A protein surface that mixes acidic, basic and oily side chains poses a chemical problem: any polar group a binder covers loses water and needs a new partner. Here that surface belongs to YazB, a helix-turn-helix transcriptional regulator from Bacillales, and the binder is an antibody Fv. All structures and binding effects are computed, and none has been tested experimentally.

Target sequence: MEKFDLAPRIRAFRKLKGYTQTELAEKMGVSVSIIGAIERGTRHADAKTLNRIAEVLGLDPDEIGTPGSARKEWNS

Starting antibody: VH: QVQLQQSGAELVKPGASVKLSCKASGYTFTSRAMNWVRQRPEQGLEWIGWIYPNSGSTQYNEKFKGKATLTTDTSSSTAYMQLSRLTSEDSAVYFCARNGFPGGLAYWGQGTLVTVSA VL: DIVMTQSPATLSVTPGDRVSLSCRASQSIRNALHWYQQKSHESPRLLIKYAKMLASGIPSRFSGSGSGSDFTLSINSVEPEDVGVYYCQNDYDKLRTFGAGTKLELK

Modelled complex:
């Protein structure tokens, strides 16, 4: 089973979109430590939180939740 | 290999509707959103919207709300766009396109020409 | 709405030239900018994603730079097959707006 781990995927998209952790946290109304913990995988991001992250970053719903084929295309 | 095969050219009268198709292969159809893009003669590209076949969720460019309706048939791996109340301003090539990862429209259909003529 | 402005509208070049195409957003879109090439009678082709990342299969003579609201596509030595129209696309908000394009043609 091939999955692109969620925590590093969130970090990758944040960086690609050009946000710092602080900027993402500000837009979400949370502390930067919460964003950092989510990106390190030490804090669970439930579906509501993931949807809010995608909304702030301007991502389509499939961009966060598409593990296997996303890995292949990311390296292309 | 990802392929998007679009339906053939359409010649229609003003006021009519047309339904364009985009058959996908080479990936799990329900896992990725399908985008639609208009290109009018000698003009640039305009993003129309996307539909996510997994949930039926859509996002439209406000300009195309009421003009375009996006649907899918997951059993045939086909996305559709219906264009309603056609006018000469709707004459264009219409593309379906799918994002690559992590973004950017990496996969395009060949386009469908729609000509609206009295 | 975010407006994407491309300049020049047309650029006439000689093979071997170094060229730069400009794309400006009406507000900051950070790094969320993609570039496409469309040759005559073809579908668009993704060239650059997220301002600077070269898409798969794209020659290294293409490169992207910029962030925020000012972006540049560069071709360090134009080849005859590079003739076509180049579009930038905003991917910062949910509207995915395109610029009007820059036509690259041979002198």
């Amino acid at each position: 089973m091939e999955k692109f781990d969620l925590a590093p995927r969130i970090r990758a998209f944040r960086k690609l979109k050009g946000y710092t952790q602080t900027e993402l946290a500000e837009k979400m109304g949370v502390s930067v430590s919460i964003i950092g913990a989510i990106e390190r995988g030490t804090r669970h991001a439930d579906a509501k939180t993931l949807n809010r992250i995608a909304e702030v970053l301007g991502l389509d719903p499939d961009e966060i939740g598409t593990p296997g084929s996303a890995r292949k295309e990311w390296n292309s | 290999q990802v392929q998007l095969q679009q339906s053939g050219a359409e010649l229609v009268k003003p006021g009519a509707s047309v339904k364009l198709s985009c058959k996908a292969s080479g990936y799990t159809f329900t896992s990725r959103a399908m985008n639609w893009v208009r290109q009018r003669p000698e003009q640039g590209l305009e993003w129309i919207g996307w539909i996510y076949p997994n949930s039926g969720s859509t996002q439209y460019n406000e300009k195309f709300k009421g003009k375009a309706t996006l649907t899918t048939d997951t059993s045939s791996s086909t996305a559709y766009m219906q264009l309603s109340r056609l006018t000469s301003e709707d004459s264009a090539v219409y593309f379906c396109a799918r994002n690559g990862f992590p973004g950017g429209l990496a996969y395009w259909g060949q386009g469908t020409l729609v000509t609206v003529s009295a | 709405d975010i407006v994407m402005t491309q300049s020049p509208a047309t650029l006439s070049v000689t093979p071997g030239d170094r060229v730069s195409l400009s794309c400006r957003a009406s507000q900051s879109i950070r790094n969320a900018l993609h570039w496409y090439q469309q040759k005559s009678h073809e579908s668009p082709r993704l060239l650059i994603k997220y301002a600077k990342m070269l898409a798969s299969g794209i020659p290294s003579r293409f490169s992207g730079s910029g962030s925020g609201s000012d972006f540049t596509l560069s071709i360090n030595s134009v080849e005859p097959e590079d003739v076509g129209v180049y579009y930038c696309q905003n991917d910062y908000d949910k509207l995915r707006t395109f610029g009007a394009g820059t036509k690259l043609e041979l002198k």

Numbering runs sequentially along each chain. Antibody residues are marked heavy or light; all others are the target's. Each mutant is made from, and compared with, the baseline, meaning the best design so far.

Is there any binding penalty from swapping heavy tyrosine 107 to asparagine and light tyrosine 92 to aspartate?

Result: Yes, a predicted penalty. In the baseline, heavy Tyr107 rests against and hydrogen-bonds to Glu73, as light Tyr92 does with Tyr19. The mutant cannot be placed reliably, so lost ring contacts are only a plausible cause.

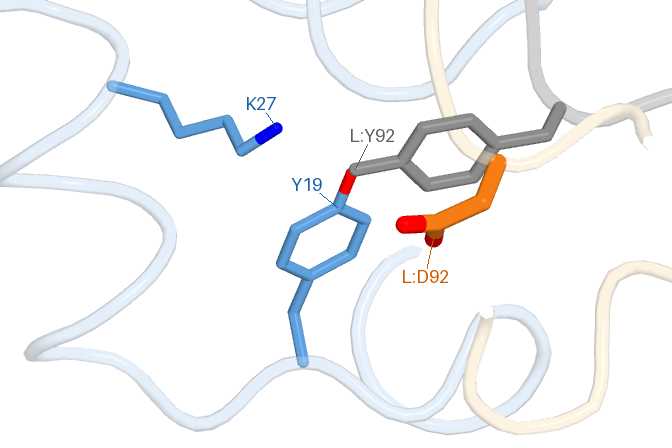
Light tyrosine 92 to aspartate near Tyr19 and Lys27, with the old side chain gray, the new orange and target residues blue. Throughout, dashed lines are the polar contacts of just the one model drawn; only those that persist from model to model count as bonds in the text.

How would you characterise binding after swapping heavy asparagine 99 to glutamate and light arginine 30 to glycine?

Result: Predicted binding is impaired, and the pose is uncertain. Glycine removes the side chain that touched Lys17, Gly18 and Tyr19 and paired with Glu23. Glutamate may also repel Asp60, which heavy Asn99 hydrogen-bonded.

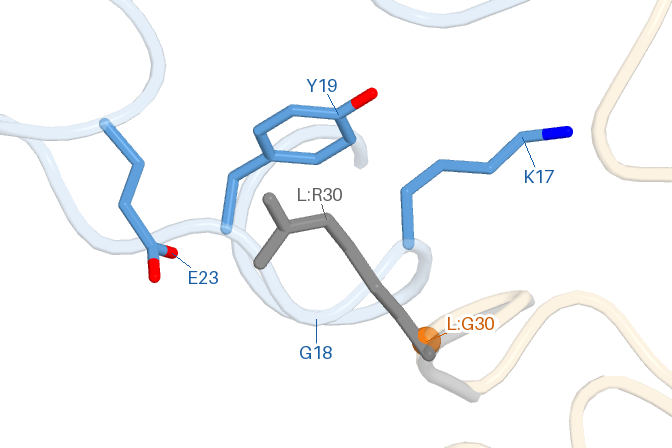
Light arginine 30 to glycine, overlaid on the baseline pose near Gly18, Tyr19 and Glu23.

Does swapping heavy alanine 33 to serine and heavy asparagine 99 to glutamine hurt binding?

Result: No, it is predicted to help, and this becomes the baseline. The longer amide at heavy 99 hydrogen-bonds Glu63 instead of Asp60, while heavy 33 loses its backbone bond to Asp62. Other contacts lapse, including heavy Arg32's salt bridge to Asp62, so the gain has no obvious explanation.

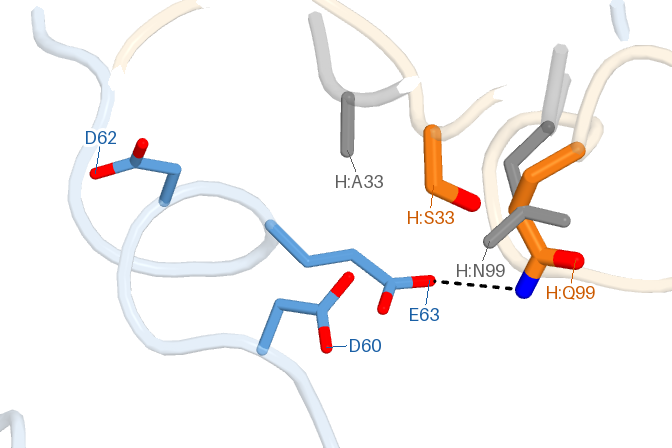
Heavy alanine 33 to serine and asparagine 99 to glutamine, beside Asp60, Asp62 and Glu63.

What's the verdict on heavy arginine 32 to tyrosine with heavy glutamine 99 to glutamate?

Result: Unfavourable, with far weaker predicted binding. No dependable pose emerges, but the swaps remove the charge paired with Glu73 and turn Glu63's hydrogen-bond partner into an acid, probably a poor match.

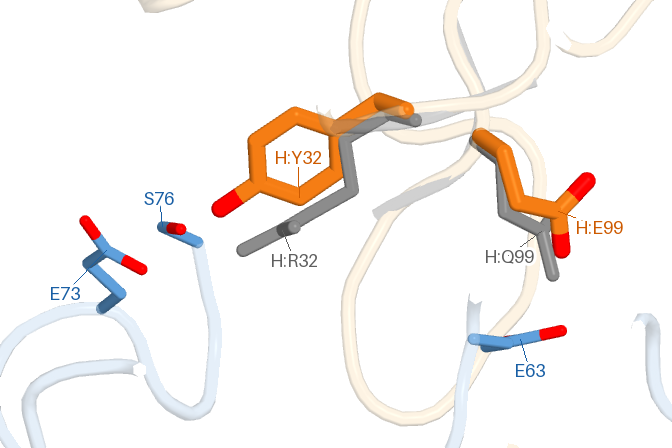
Heavy arginine 32 to tyrosine and glutamine 99 to glutamate, overlaid on the baseline pose near Glu63 and Glu73.

Do heavy tyrosine 52 to leucine and heavy phenylalanine 101 to tryptophan bring stronger binding than the baseline's?

Result: No, modelled binding weakens sharply. Heavy Tyr52 lay along Asp60, Asp62 and Glu63, and heavy Phe101 nestled among residues including Phe4, Phe13 and Trp74. Leucine may cover too little or tryptophan crowd its neighbours, though the mutant's placement is unresolved.

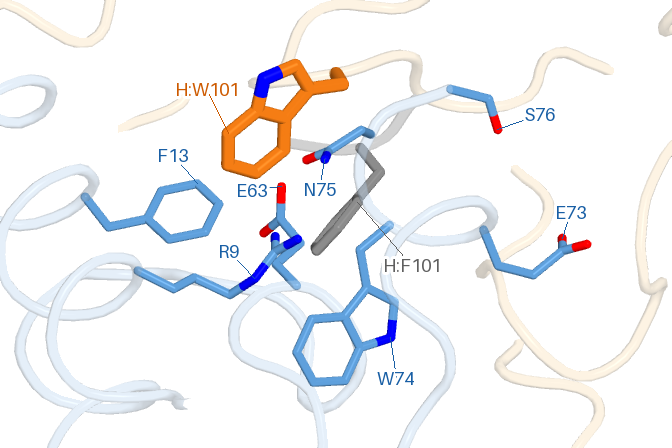
Heavy phenylalanine 101 to tryptophan, near Arg9, Phe13 and Trp74.

Any binding penalty from heavy tyrosine 52 to histidine with heavy proline 102 to leucine?

Result: Yes, a large one is predicted. Heavy Tyr52 also bonded to Glu63's backbone, which histidine may not reach. Heavy Pro102 touched Phe13, Leu16 and Trp74 and probably stiffened its loop. The new contacts are uncertain.

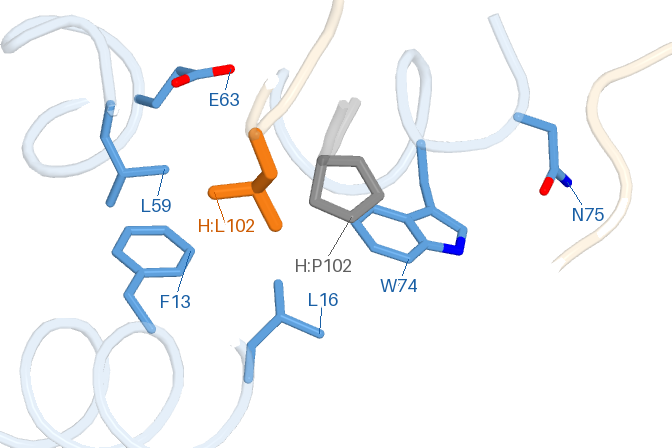
Heavy proline 102 to leucine, near Phe13, Leu16 and Trp74.

How does binding fare with heavy arginine 32 to lysine and heavy phenylalanine 101 to histidine?

Result: It is impaired in the model. Heavy Lys32 pairs with Glu63 instead of Glu73 and approaches the like-charged Lys72. Heavy His101 keeps only Trp74 from phenylalanine's broad contacts, suggesting that a smaller, polar ring fits poorly.

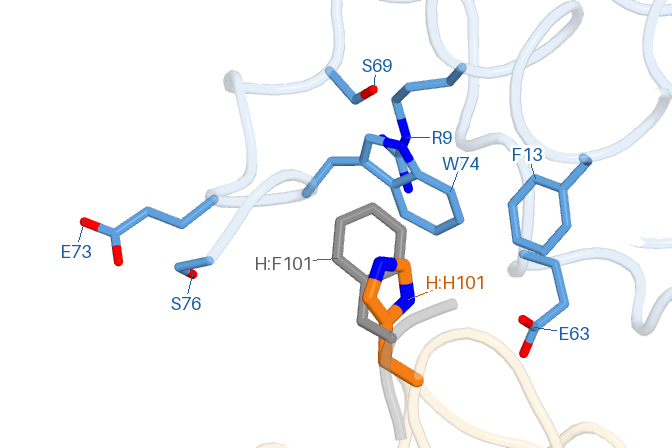
Heavy phenylalanine 101 to histidine, near Phe13, Glu73 and Trp74.

Does swapping light tyrosine 50 to leucine and light tyrosine 92 to serine hurt binding?

Result: Yes, it is expected to hurt. The antibody shifts, light 50 leaves Leu16 and Lys17 for Arg52, and light Ser92 only grazes Tyr19. Heavy-chain packing suffers too, so one or both rings may help orient the antibody.

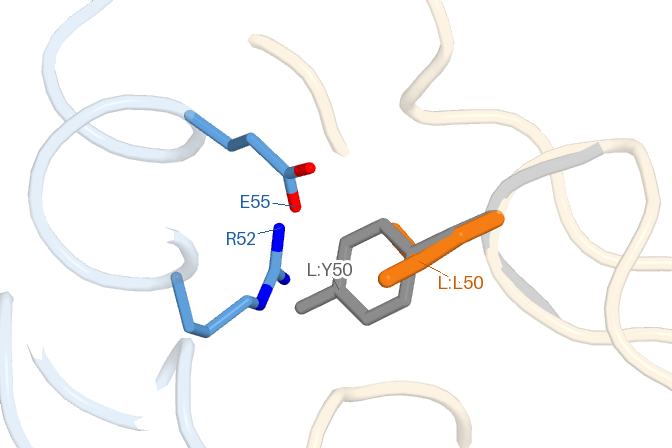
Light tyrosine 50 to leucine near Arg52 and Glu55, with the baseline overlaid on the new pose.

What's the verdict on heavy arginine 32 to aspartate with light lysine 94 to arginine?

Result: Unfavourable: computed binding is much weaker. Reversing the charge that paired with Glu73 seems costlier than exchanging bases beside Gly58, but the pose is unreliable and neither swap is tested alone.

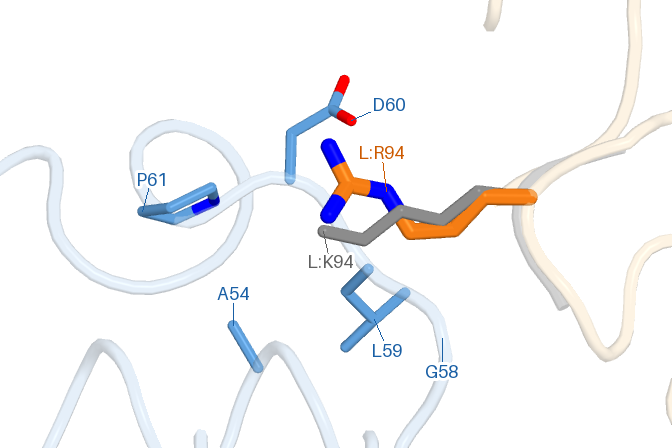
Light lysine 94 to arginine, overlaid on the baseline pose near Gly58 and Asp60.

Do light aspartate 91 to arginine and light tyrosine 92 to leucine strengthen binding over the baseline?

Result: Yes, stronger binding is predicted, and both carry forward. Light Arg91 keeps the backbone bond to Lys17, bonds to Gly58's backbone and forms salt bridges with Asp60 and Glu63, plausibly outweighing repulsion from Lys17. Light Leu92 still touches Tyr19 but now hydrogen-bonds Lys17 through its backbone. As the pose shifts, heavy Arg32 reaches the backbones of Glu73 and Trp74, while heavy Phe101 leaves Phe4, Arg9 and Phe13.

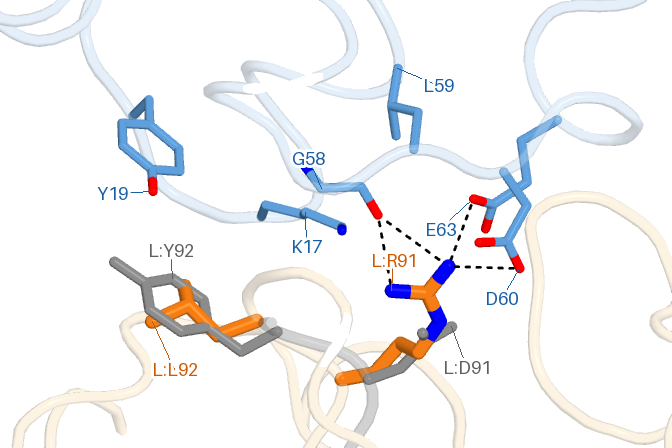
Light aspartate 91 to arginine and tyrosine 92 to leucine, near Lys17, Tyr19, Asp60 and Glu63.

Is there a binding cost to swapping light aspartate 93 to threonine and light lysine 94 to threonine?

Result: None; it's a predicted bonus, and both join the baseline. Light 94 trades a salt bridge with Glu55 for a hydrogen bond to Asp60, while light 93 still just brushes Gly58. Light Leu92 loses Tyr19, but heavy Gln99 regains its Glu63 bond, suggesting a better fit to the acidic patch.

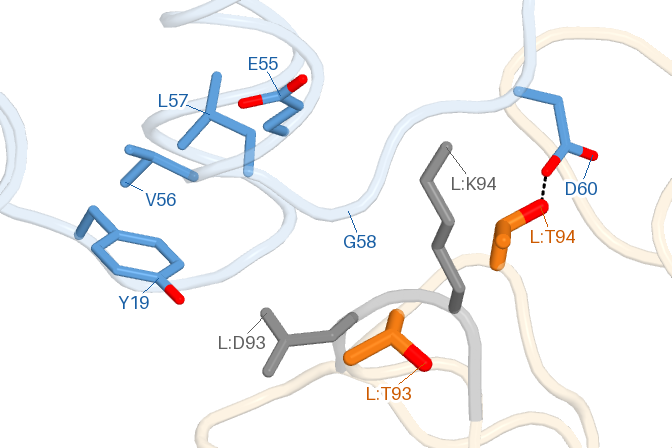
Light aspartate 93 and lysine 94 to threonine, near Glu55, Gly58 and Asp60.

How would you describe binding after heavy serine 33 to alanine and light asparagine 31 to leucine?

Result: Essentially unchanged in the model, so the baseline stands. Heavy 33 still bonds to Asp62 and light 31 to Lys17, each through its backbone, which may explain the tolerance even though heavy Gln99 loses its Asp62 bond.

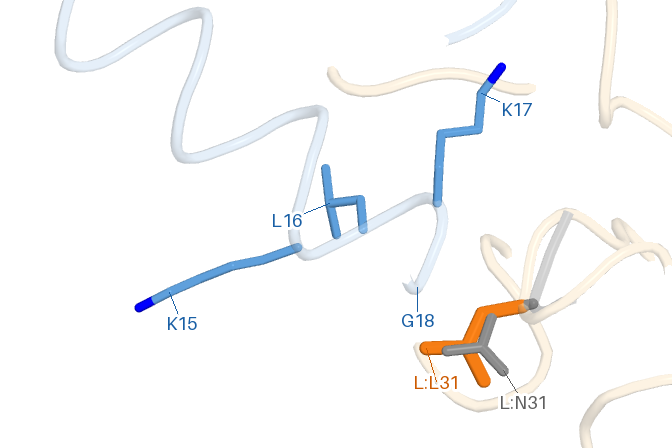
Light asparagine 31 to leucine, near Lys17 and Gly18.

Does binding suffer from light threonine 94 to phenylalanine with light arginine 96 to valine?

Result: Yes, predicted binding suffers badly. Asp60 loses both its hydrogen bond from light Thr94 and its salt bridge from light Arg96. The oily replacements can supply neither and make little contact.

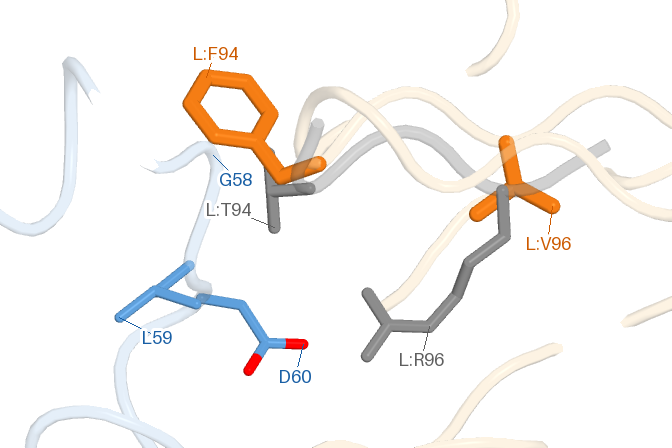
Light threonine 94 to phenylalanine and arginine 96 to valine, near Gly58, Leu59 and Asp60.

What's the verdict on light leucine 92 to arginine with light threonine 94 to alanine?

Result: Unfavourable, with far weaker binding expected. Light Arg92 hydrogen-bonds Tyr19, but the backbone bonds from light 92 and light Asn31 to Lys17 disappear, and alanine lacks the hydroxyl to hold Asp60.

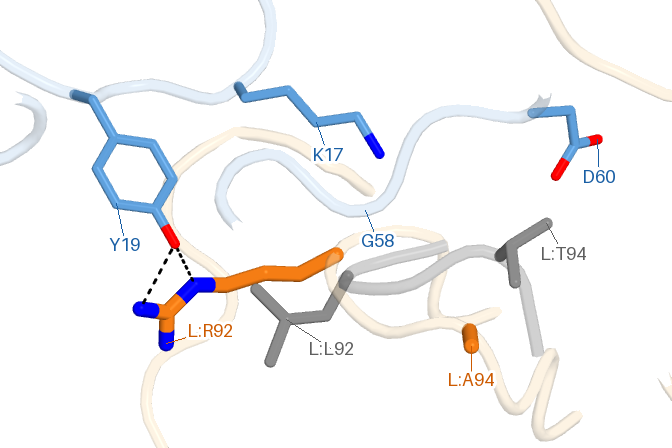
Light leucine 92 to arginine and threonine 94 to alanine, near Lys17, Tyr19 and Asp60.

Do heavy tyrosine 107 to phenylalanine and light arginine 30 to serine give tighter binding than the baseline's?

Result: No, computed binding falls steeply. Light Ser30 loses arginine's hold on Gly18, Tyr19 and Glu23, and light Asn31 loses its Lys17 bond. Closer contact between heavy 107 and Ser76 apparently cannot compensate.

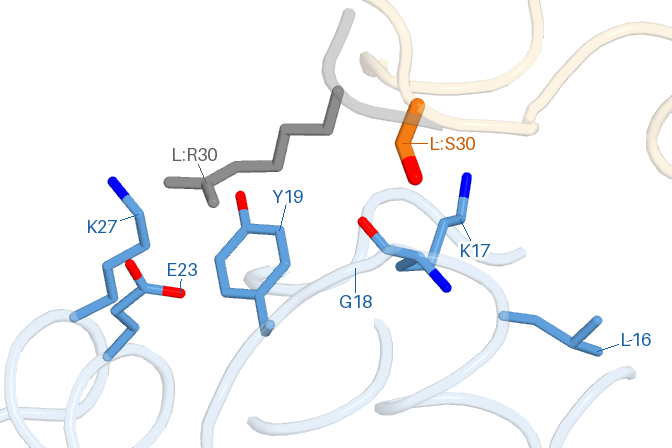
Light arginine 30 to serine, near Gly18, Tyr19 and Glu23.

Any binding penalty from heavy serine 31 to glycine with light leucine 92 to arginine?

Result: Yes, a large predicted penalty. Heavy 31 hardly meets Asp62 either way. Light Arg92 again takes Tyr19 as the Lys17 bonds from light 92 and light Asn31 vanish, and light Thr94 releases Asp60. The repetition casts suspicion on arginine without isolating it.

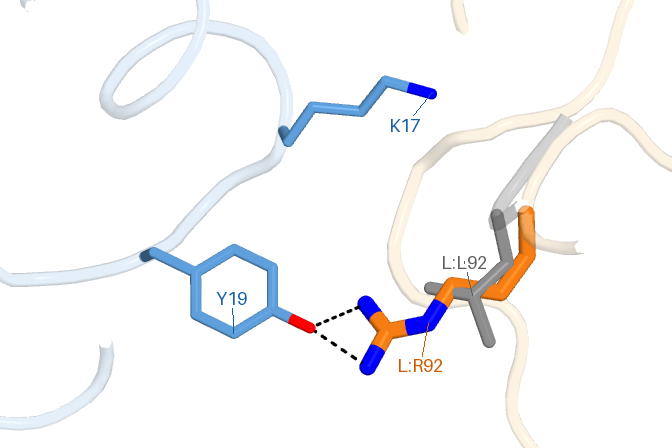
Light leucine 92 to arginine, near Lys17 and Tyr19.

The best design carries heavy Ser33 and Gln99 with light Arg91, Leu92, Thr93 and Thr94. It is predicted to bind far better than the start, with moderate confidence in its modelled interface.

Final antibody: VH: QVQLQQSGAELVKPGASVKLSCKASGYTFTSRSMNWVRQRPEQGLEWIGWIYPNSGSTQYNEKFKGKATLTTDTSSSTAYMQLSRLTSEDSAVYFCARQGFPGGLAYWGQGTLVTVSA VL: DIVMTQSPATLSVTPGDRVSLSCRASQSIRNALHWYQQKSHESPRLLIKYAKMLASGIPSRFSGSGSGSDFTLSINSVEPEDVGVYYCQNRLTTLRTFGAGTKLELK

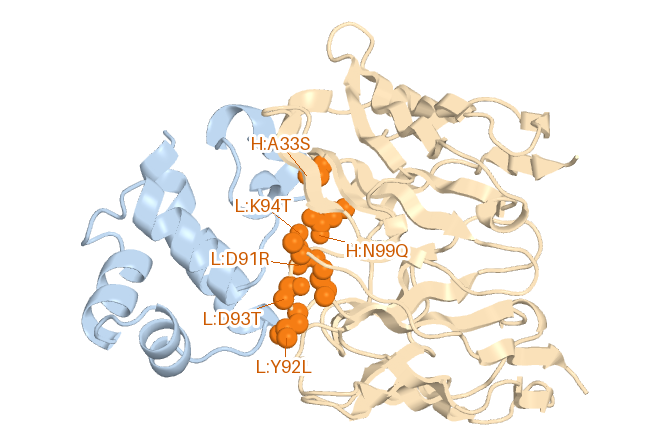
The final complex, with the target pale blue, the antibody pale orange and changed side chains as orange spheres.

The predictions favour hydrogen-bond donors and positive charge facing Asp60, Asp62 and Glu63: an amide at heavy 99, a small hydroxyl at light 94, and arginines at light 91 and 96. They also favour keeping arginine at light 30 for Glu23 and at heavy 32 for Glu73, along with backbone bonds to Lys17 from light 31 and 92. Packing comes from rings, with heavy Trp50 and Tyr52 against Pro61, heavy Phe101 against Trp74, and heavy Pro102 and light Tyr50 against Leu16.

Because the swaps come in pairs, individual preferences remain inferences. With that caution, the predictions argue against acids at heavy 32 or 99, short side chains at light 30, arginine at light 92, oily replacements for Asp60's polar partners, and disturbing the rings at heavy 52, 101 and 102 or light 50.